# Reading an antibody interface with a RelE/StbE toxin

The target, a bacterial type II toxin-antitoxin mRNA interferase of the RelE/StbE family: MVLFLTKTFQKNFQKLPKNIQTKVENSLRKIHLNPYTGKKLLGELEGEFSFRLGKYRIIYFIYREKNIWIETVRHRKDVYKKK

The starting antibody Fv: VH: QVQLQESGAELVRPGASVKLSCKASGYTFTSFNINWVKQRPGQGLEWIGNIDPEDGSTNYNQKFKDKATLTVDKSSNTAYIQLSSPTSEDSAVYYCTRDSGSQHYWGQGTTLTVSA VL: DIQLTQSPALMSASPGEKVTMTCSASSSAFFVYWYQQKPRSSPKPWIYLADMLVSGVPARFSGSGSGTSYSLTISSMEAEDAATYYCQQARFGSTTFGGGTKLELK

Co-folded model of the target and the binder:
Amino acid sequence: MVLFLTKTFQKNFQKLPKNIQTKVENSLRKIHLNPYTGKKLLGELEGEFSFRLGKYRIIYFIYREKNIWIETVRHRKDVYKKK
Amino acid sequence: QVQLQESGAELVRPGASVKLSCKASGYTFTSFNINWVKQRPGQGLEWIGNIDPEDGSTNYNQKFKDKATLTVDKSSNTAYIQLSSPTSEDSAVYYCTRDSGSQHYWGQGTTLTVSA
Amino acid sequence: DIQLTQSPALMSASPGEKVTMTCSASSSAFFVYWYQQKPRSSPKPWIYLADMLVSGVPARFSGSGSGTSYSLTISSMEAEDAATYYCQQARFGSTTFGGGTKLELK
């Protein structure tokens, strides 16, 4: 399993408070150990997963069975807002 | 298979501008930033800067902002570093890397020799 | 501007010995990476996110640490492990490398 952090995730991560940045980094380790620990999304985000971190969500997908793409970290109210 | 193919070794005179290239393949070029890294003989690694291939935006190490100019050509999936007014201090191996935020991919490096 | 200090700059180990090297950051770092470099070769990704092994890296390698203190450990030295190891911190938008630890076979 290889974990990829997209440009969008990187930009959103930089804007987070430092205590949340630490929690996000720890959450990425959990996703790496078990990619199915997040909630599978439906509808417009079908095929993507959401990992809950308080008021925030880490959105990711699994590519070619072994690559985990971390797409973004967003406030829960913004999860279905791609751009 | 992700590949970063760098241009061949260069020998230049002091002051003669030089442009090194890094051609990317095996992935969507605009999906990841490209970094440039300098390594002088027997020395450690120095980050020069990065470029976002999607919009051309750059971040530079303050040490290199007046030395290096980073550009991309999306049509050829190629990143460039241009070194202004080279001196012997610019003699080094220059690496391009793909910033995956996790596992980075490295080119083979381009040796630049600035000879009086 | 995070500075990374690697220790020791130079060390040696016999086959089978446990090896530990450190990377200290001037302030809290995130997404710490390790690279292995052999002479006349480009640096090879070795460990990412402080403790995740790159595919193909032998299981005798491990990484640990958080905040300002990070380490790379080899549980049992092999001859092929002789190399220079670099740590890197990336705050997306800028990056810093440590000065390296050269590991020699005794």

The site combines a helical surface, from K7 to L33, with strand residues V2 to L5 and W69. Initially, the heavy chain (HC) meets the strands, K7 and K11, while the light chain (LC) lies mostly along the helices. Antibody residues are marked HC or LC and numbered sequentially along each chain; unmarked residues are the target's. All structures and binding outcomes here are computed, and none has been measured.

## Step 1

HC S102 hydrogen-bonds to the L3 backbone, and LC F30 rests against F13, Q21 and T22. Does binding get better or worse with HC S102N and LC F30H?

Prediction: better, most likely, and both changes are kept. HC N102 only grazes L3, while LC H30 retains the packing and hydrogen-bonds to E25. Elsewhere, HC D55 pairs with K11 and LC M52 leaves R29. A polar ring may suit this partly polar patch, but the pair shares the credit.

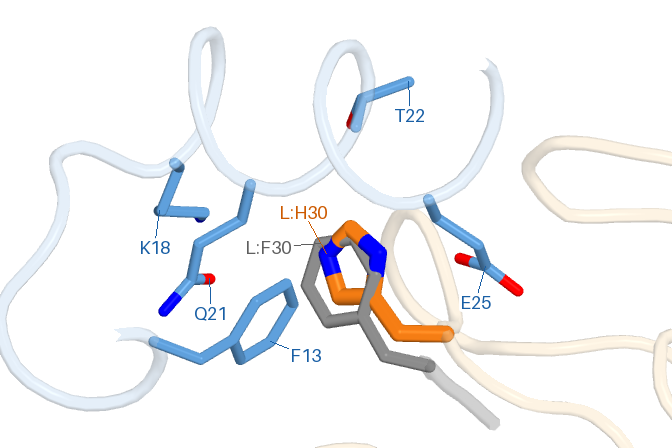
LC F30H beside F13, Q21, T22 and E25, with the old side chain gray, the new one orange and target residues blue. In every panel, a dashed line is a polar contact in that particular model; the discussion ignores those that don't recur across predictions.

## Step 2

HC N59, in CDR-H2, just brushes Q14. Would you expect HC N59Y to improve, impair or maintain binding?

Prediction: it likely impairs binding severely. The tyrosine finds no steady partner, and both the HC D55 salt bridge to K11 and the HC S100 backbone bond to L5 disappear. Its bulk may displace neighbouring loops.

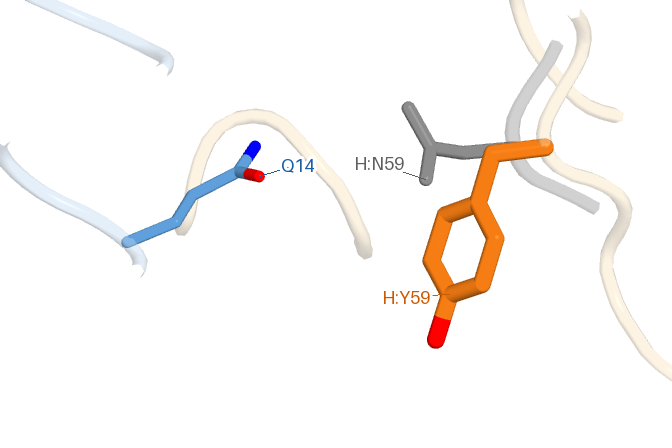
HC N59Y near Q14.

## Step 3

HC E54 forms a salt bridge with K7, and LC F92 lies against Q10, F13 and Q14. Do HC E54I and LC F92L compromise binding?

Prediction: yes, binding is compromised. HC I54 hardly reaches K7, and HC D52 and HC D55 lose their bridges to K11. LC L92 meets K11 and bonds to Q14 through the backbone. Lost charge pairing is a plausible cause, though neither change is isolated.

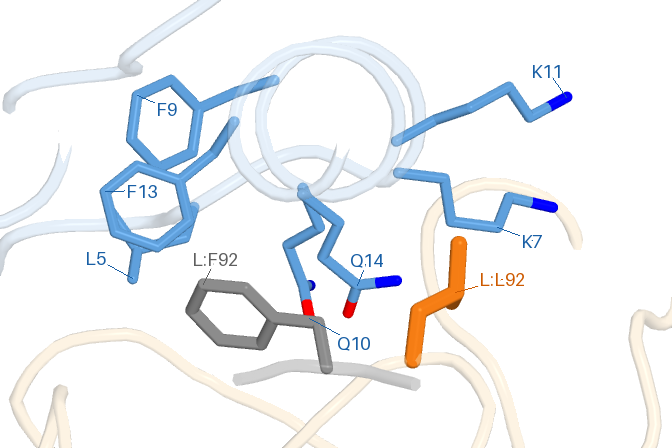
LC F92L among Q10, K11, F13 and Q14.

## Step 4

HC D99, in CDR-H3, makes only glancing contact with Q10. How would you characterise binding after HC D99H?

Prediction: greatly impaired. Histidine also just skims Q10. HC N102 and HC Q103 gain contacts with M1 to L3, but the bond from HC S100 to L5 and the bridge from HC D55 to K11 vanish. The aspartate may help hold its loop in shape.

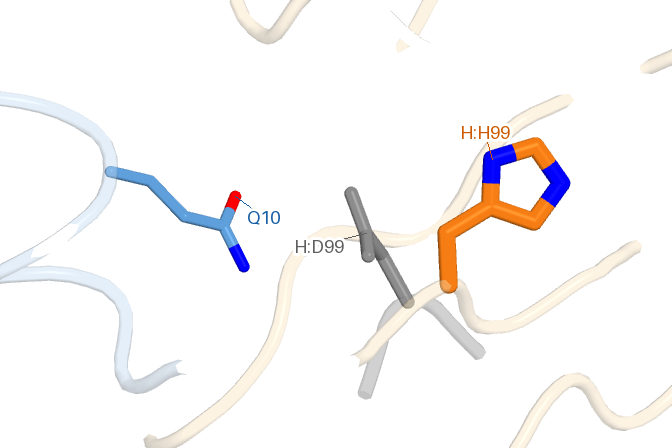
HC D99H near Q10.

## Step 5

LC M52, in CDR-L2, sits against H32. Relative to the working design, is LC M52F a tighter or looser binder?

Prediction: tighter, and the change is carried forward. Phenylalanine covers R29, H32 and L33. Its broad, flat ring probably buries more of the surface offered by arginine, histidine and leucine than a slender methionine can.

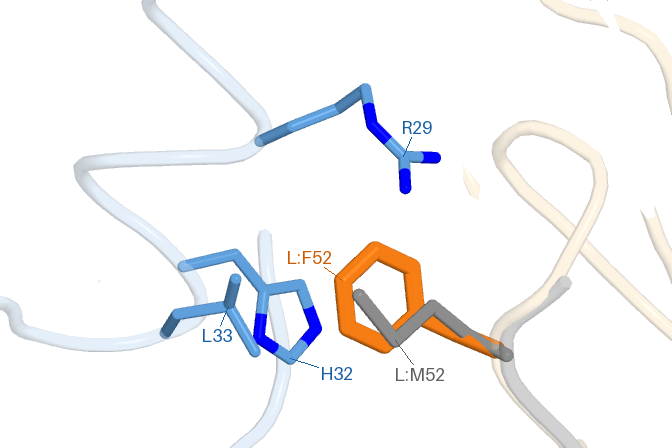
LC M52F with R29, H32 and L33.

## Step 6

HC T30 makes a backbone hydrogen bond with K7, HC D52 pairs with K7 and K11, and HC G101 grazes L5 and Q10. LC F31 nestles among L5, F9, F13, E25 and L28. Is binding better or worse with HC T30Y, HC D52Q, HC G101L and LC F31Q?

Prediction: much worse, most likely. No reliable bound arrangement emerges, so new contacts cannot be read. Removing a charge partner or putting an amide in a hydrophobic pocket could each be costly.

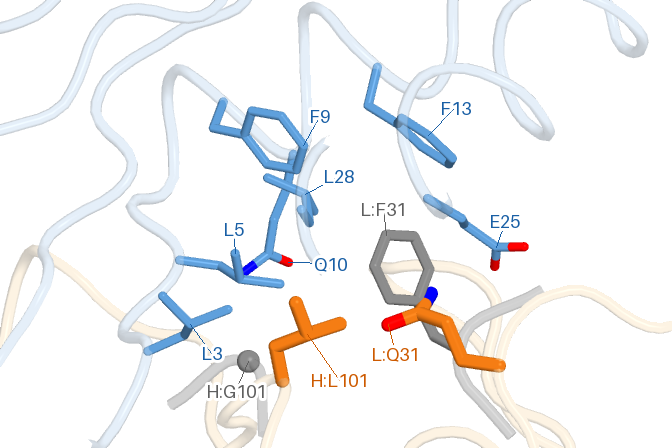
LC F31Q and HC G101L with L5, F9, Q10, F13, E25 and L28.

## Step 7

HC S31 lightly touches K7, and HC N102 now lies against L3 and bonds to its backbone. LC F92 contacts L5, Q10, F13 and Q14, while LC G93 skims Q14. Do HC S31D, HC N102S, LC F92L and LC G93T together improve, impair or maintain binding?

Prediction: they likely improve it, and all four enter the working design. HC S102 adds a backbone-to-backbone bond with L3, LC T93 hydrogen-bonds to Q14, and LC L92 settles against Q10, K11 and Q14. HC D31 only brushes K7 and W69. The new bonds may explain the gain. LC F92L also appeared in step 3, so its presence alone does not decide the outcome.

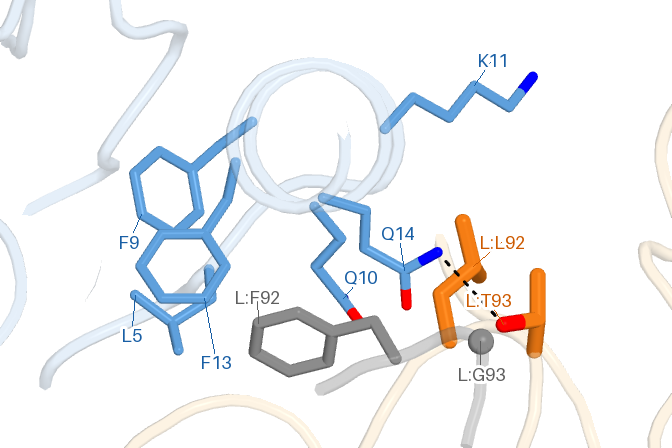
LC F92L and LC G93T with Q10, K11, F13 and Q14.

## Step 8

LC D51 forms a salt bridge with R29. Does LC D51S compromise binding?

Prediction: no, binding is about the same, and the working design keeps aspartate. Serine scarcely reaches R29, so the bridge seems dispensable, perhaps because water competes for these charges.

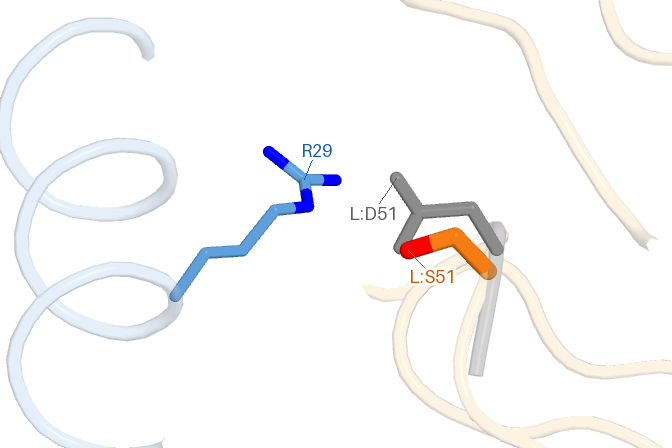
LC D51S beside R29.

## Step 9

HC S100 hydrogen-bonds to the L5 backbone. What is the binding outcome of HC S100H?

Prediction: impaired binding. Histidine loses that bond and only grazes L5 and Q10. A small hydroxyl probably fits the strand's edge better than a ring does.

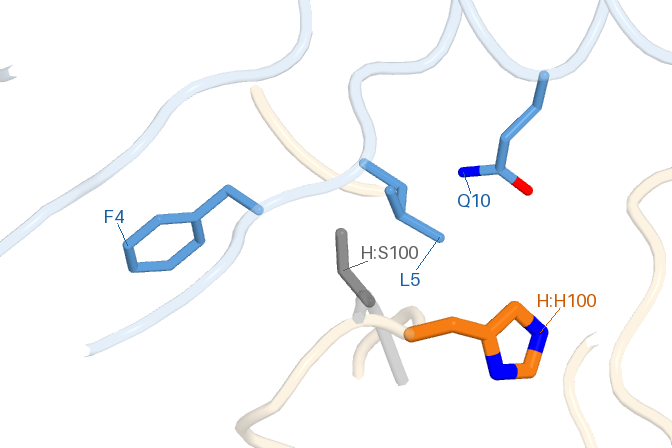
HC S100H with F4, L5 and Q10.

## Step 10

HC S100 bonds to L5, and LC L49 makes a backbone hydrogen bond with R29. LC V32 and LC A50 lightly touch E25 and R29, respectively. Do HC S100N, LC V32I, LC L49T and LC A50E give a tighter or looser binder than the working design?

Prediction: far looser. The complex cannot be modelled with confidence. Replacing HC S100 is a suspect, given step 9, but any of the LC changes could contribute.

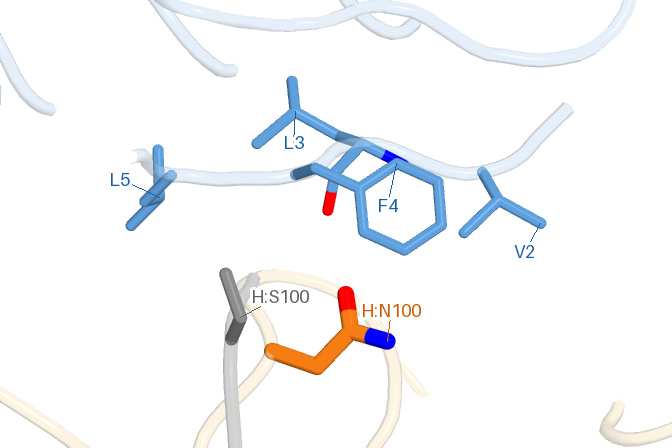
HC S100N near V2, L3, F4 and L5.

## Step 11

LC H30 rests against F13, Q21 and T22, with no bond to E25 in the current model. Does binding get better or worse with LC H30F?

Prediction: worse, most likely. Phenylalanine keeps those contacts and also lies against E25, while LC R91 loses its hydrogen bond to Q21. This lone reversal supports histidine's role in step 1, plausibly because a polar ring is more comfortable beside glutamate and glutamine.

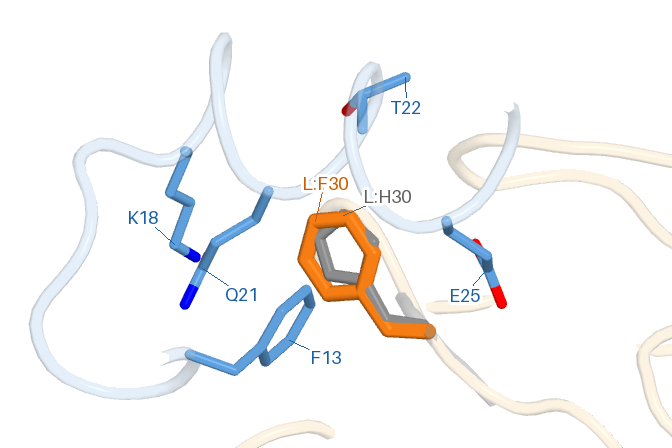
LC H30F with F13, Q21, T22 and E25.

## Step 12

HC F32 lies against F4 and W69, and HC Q103 against V2. LC A29 brushes E25, and LC D51 pairs with R29. Will HC F32W, HC Q103I, LC A29K and LC D51Q improve, impair or maintain binding?

Prediction: they likely impair it severely. HC W32 extends to L5 and T6, and LC Q51 hydrogen-bonds to R29, but HC I103 nearly leaves V2 and LC K29 finds no stable partner. The backbone bonds of HC S102 with L3 and LC L49 with R29 go, as does LC Y48's packing against H32. Added bulk may shift the whole fit, though no single change can be blamed.

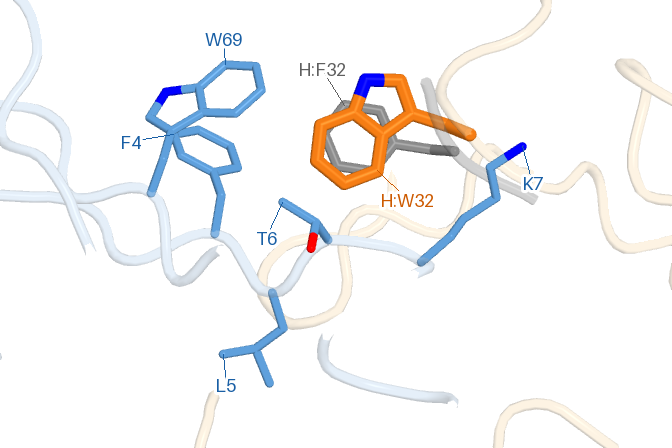
HC F32W with F4, L5, T6 and W69.

## Step 13

HC D52 presses against K7 and forms a salt bridge with it. Does HC D52G compromise binding?

Prediction: yes, badly. Glycine hardly contacts K7, which also loses its links to HC T30 and HC E54, although HC N33 gains a hydrogen bond to it. Unlike the bridge in step 8, this one seems to organise a wider network.

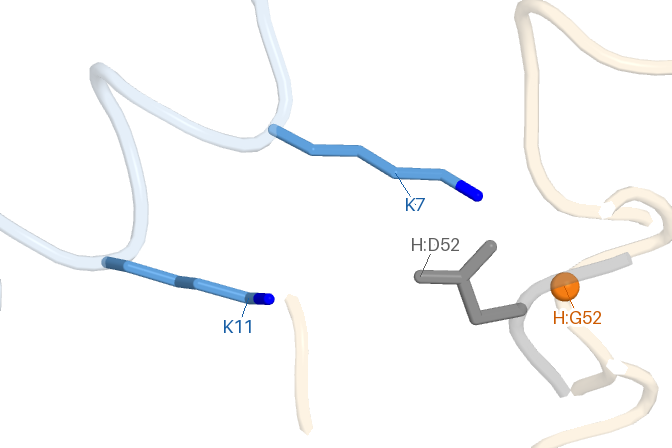
HC D52G with K7 and K11.

## Step 14

HC D31 grazes K7 and W69, and HC S100 bonds to L5. LC F52 covers R29, H32 and L33, and LC L92 meets Q10, K11 and Q14. How would you characterise binding with HC D31S, HC S100R, LC F52V and LC L92F?

Prediction: greatly impaired, with no dependable model of the complex. Arginine may crowd the strand edge and valine may be too short to replace the ring, but their effects cannot be separated from the others.

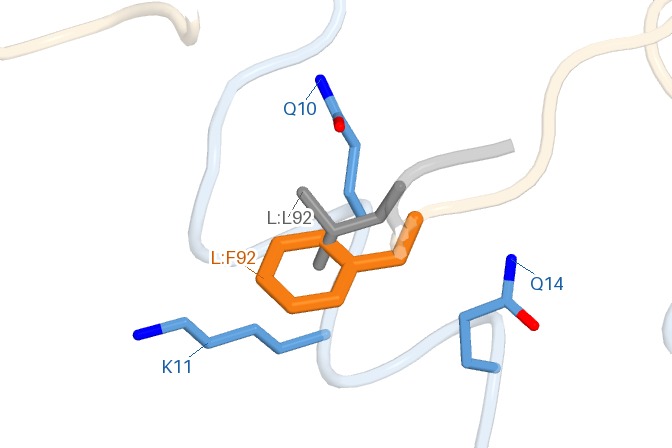
LC L92F with Q10, K11 and Q14.

## Step 15

HC D31 sits in light contact with K7 and W69. Is HC D31G a tighter or looser binder than the working design?

Prediction: neither; affinity is about the same, and aspartate stays. Glycine still brushes K7. This side chain apparently contributes little, suggesting that step 7 gained from its other changes.

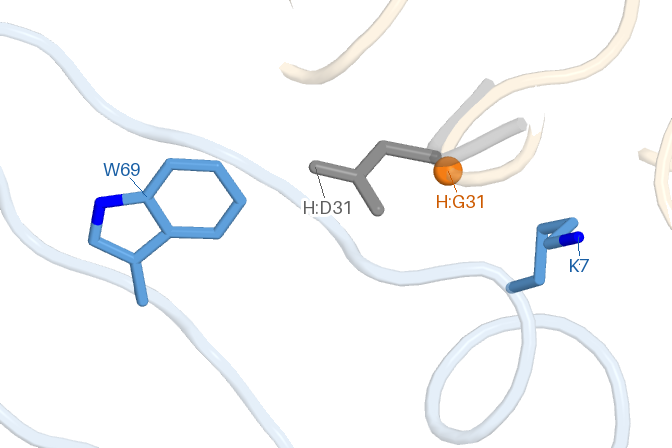
HC D31G near K7 and W69.

## What the predictions favor

The best design comes from step 7 and differs from the start by HC S31D, LC F30H, LC M52F, LC F92L and LC G93T. It is predicted to bind far better than the start, with moderate confidence in the modelled interface.

Its sequence: VH: QVQLQESGAELVRPGASVKLSCKASGYTFTDFNINWVKQRPGQGLEWIGNIDPEDGSTNYNQKFKDKATLTVDKSSNTAYIQLSSPTSEDSAVYYCTRDSGSQHYWGQGTTLTVSA VL: DIQLTQSPALMSASPGEKVTMTCSASSSAHFVYWYQQKPRSSPKPWIYLADFLVSGVPARFSGSGSGTSYSLTISSMEAEDAATYYCQQARLTSTTFGGGTKLELK

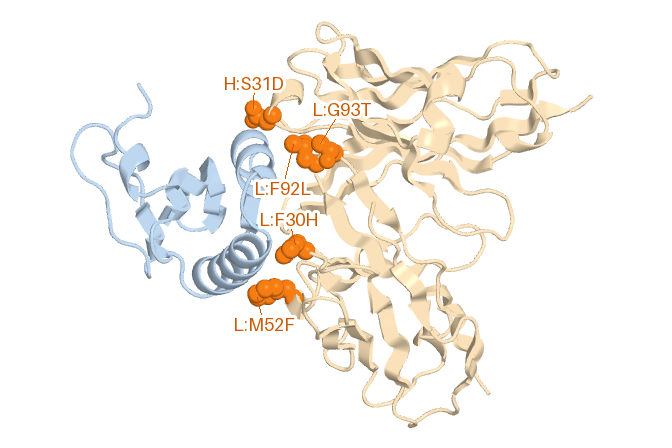
The final complex, with the target pale blue, the binder pale orange and side chains that differ from the start as orange spheres.

The predictions favor acidic partners for K7, most clearly HC D52 and probably HC E54. Along the L3 to L5 strand, they favor small hydrogen-bonding side chains: serine at HC 100 and, less certainly, HC 102. On the helices, they favor histidine at LC 30, near Q21 and E25, and phenylalanine at LC 52, over R29, H32 and L33.

LC F31 in the hydrophobic pocket, HC F32 against F4 and W69, and LC L92 and LC T93 beside Q14 also carry the modelled interface, though none is tested alone. HC 31 and LC 51 tolerate smaller residues. The predictions argue against stripping charge from around K7 and against introducing rings at HC 59, HC 99 or HC 100, even where the existing residue scarcely meets the target.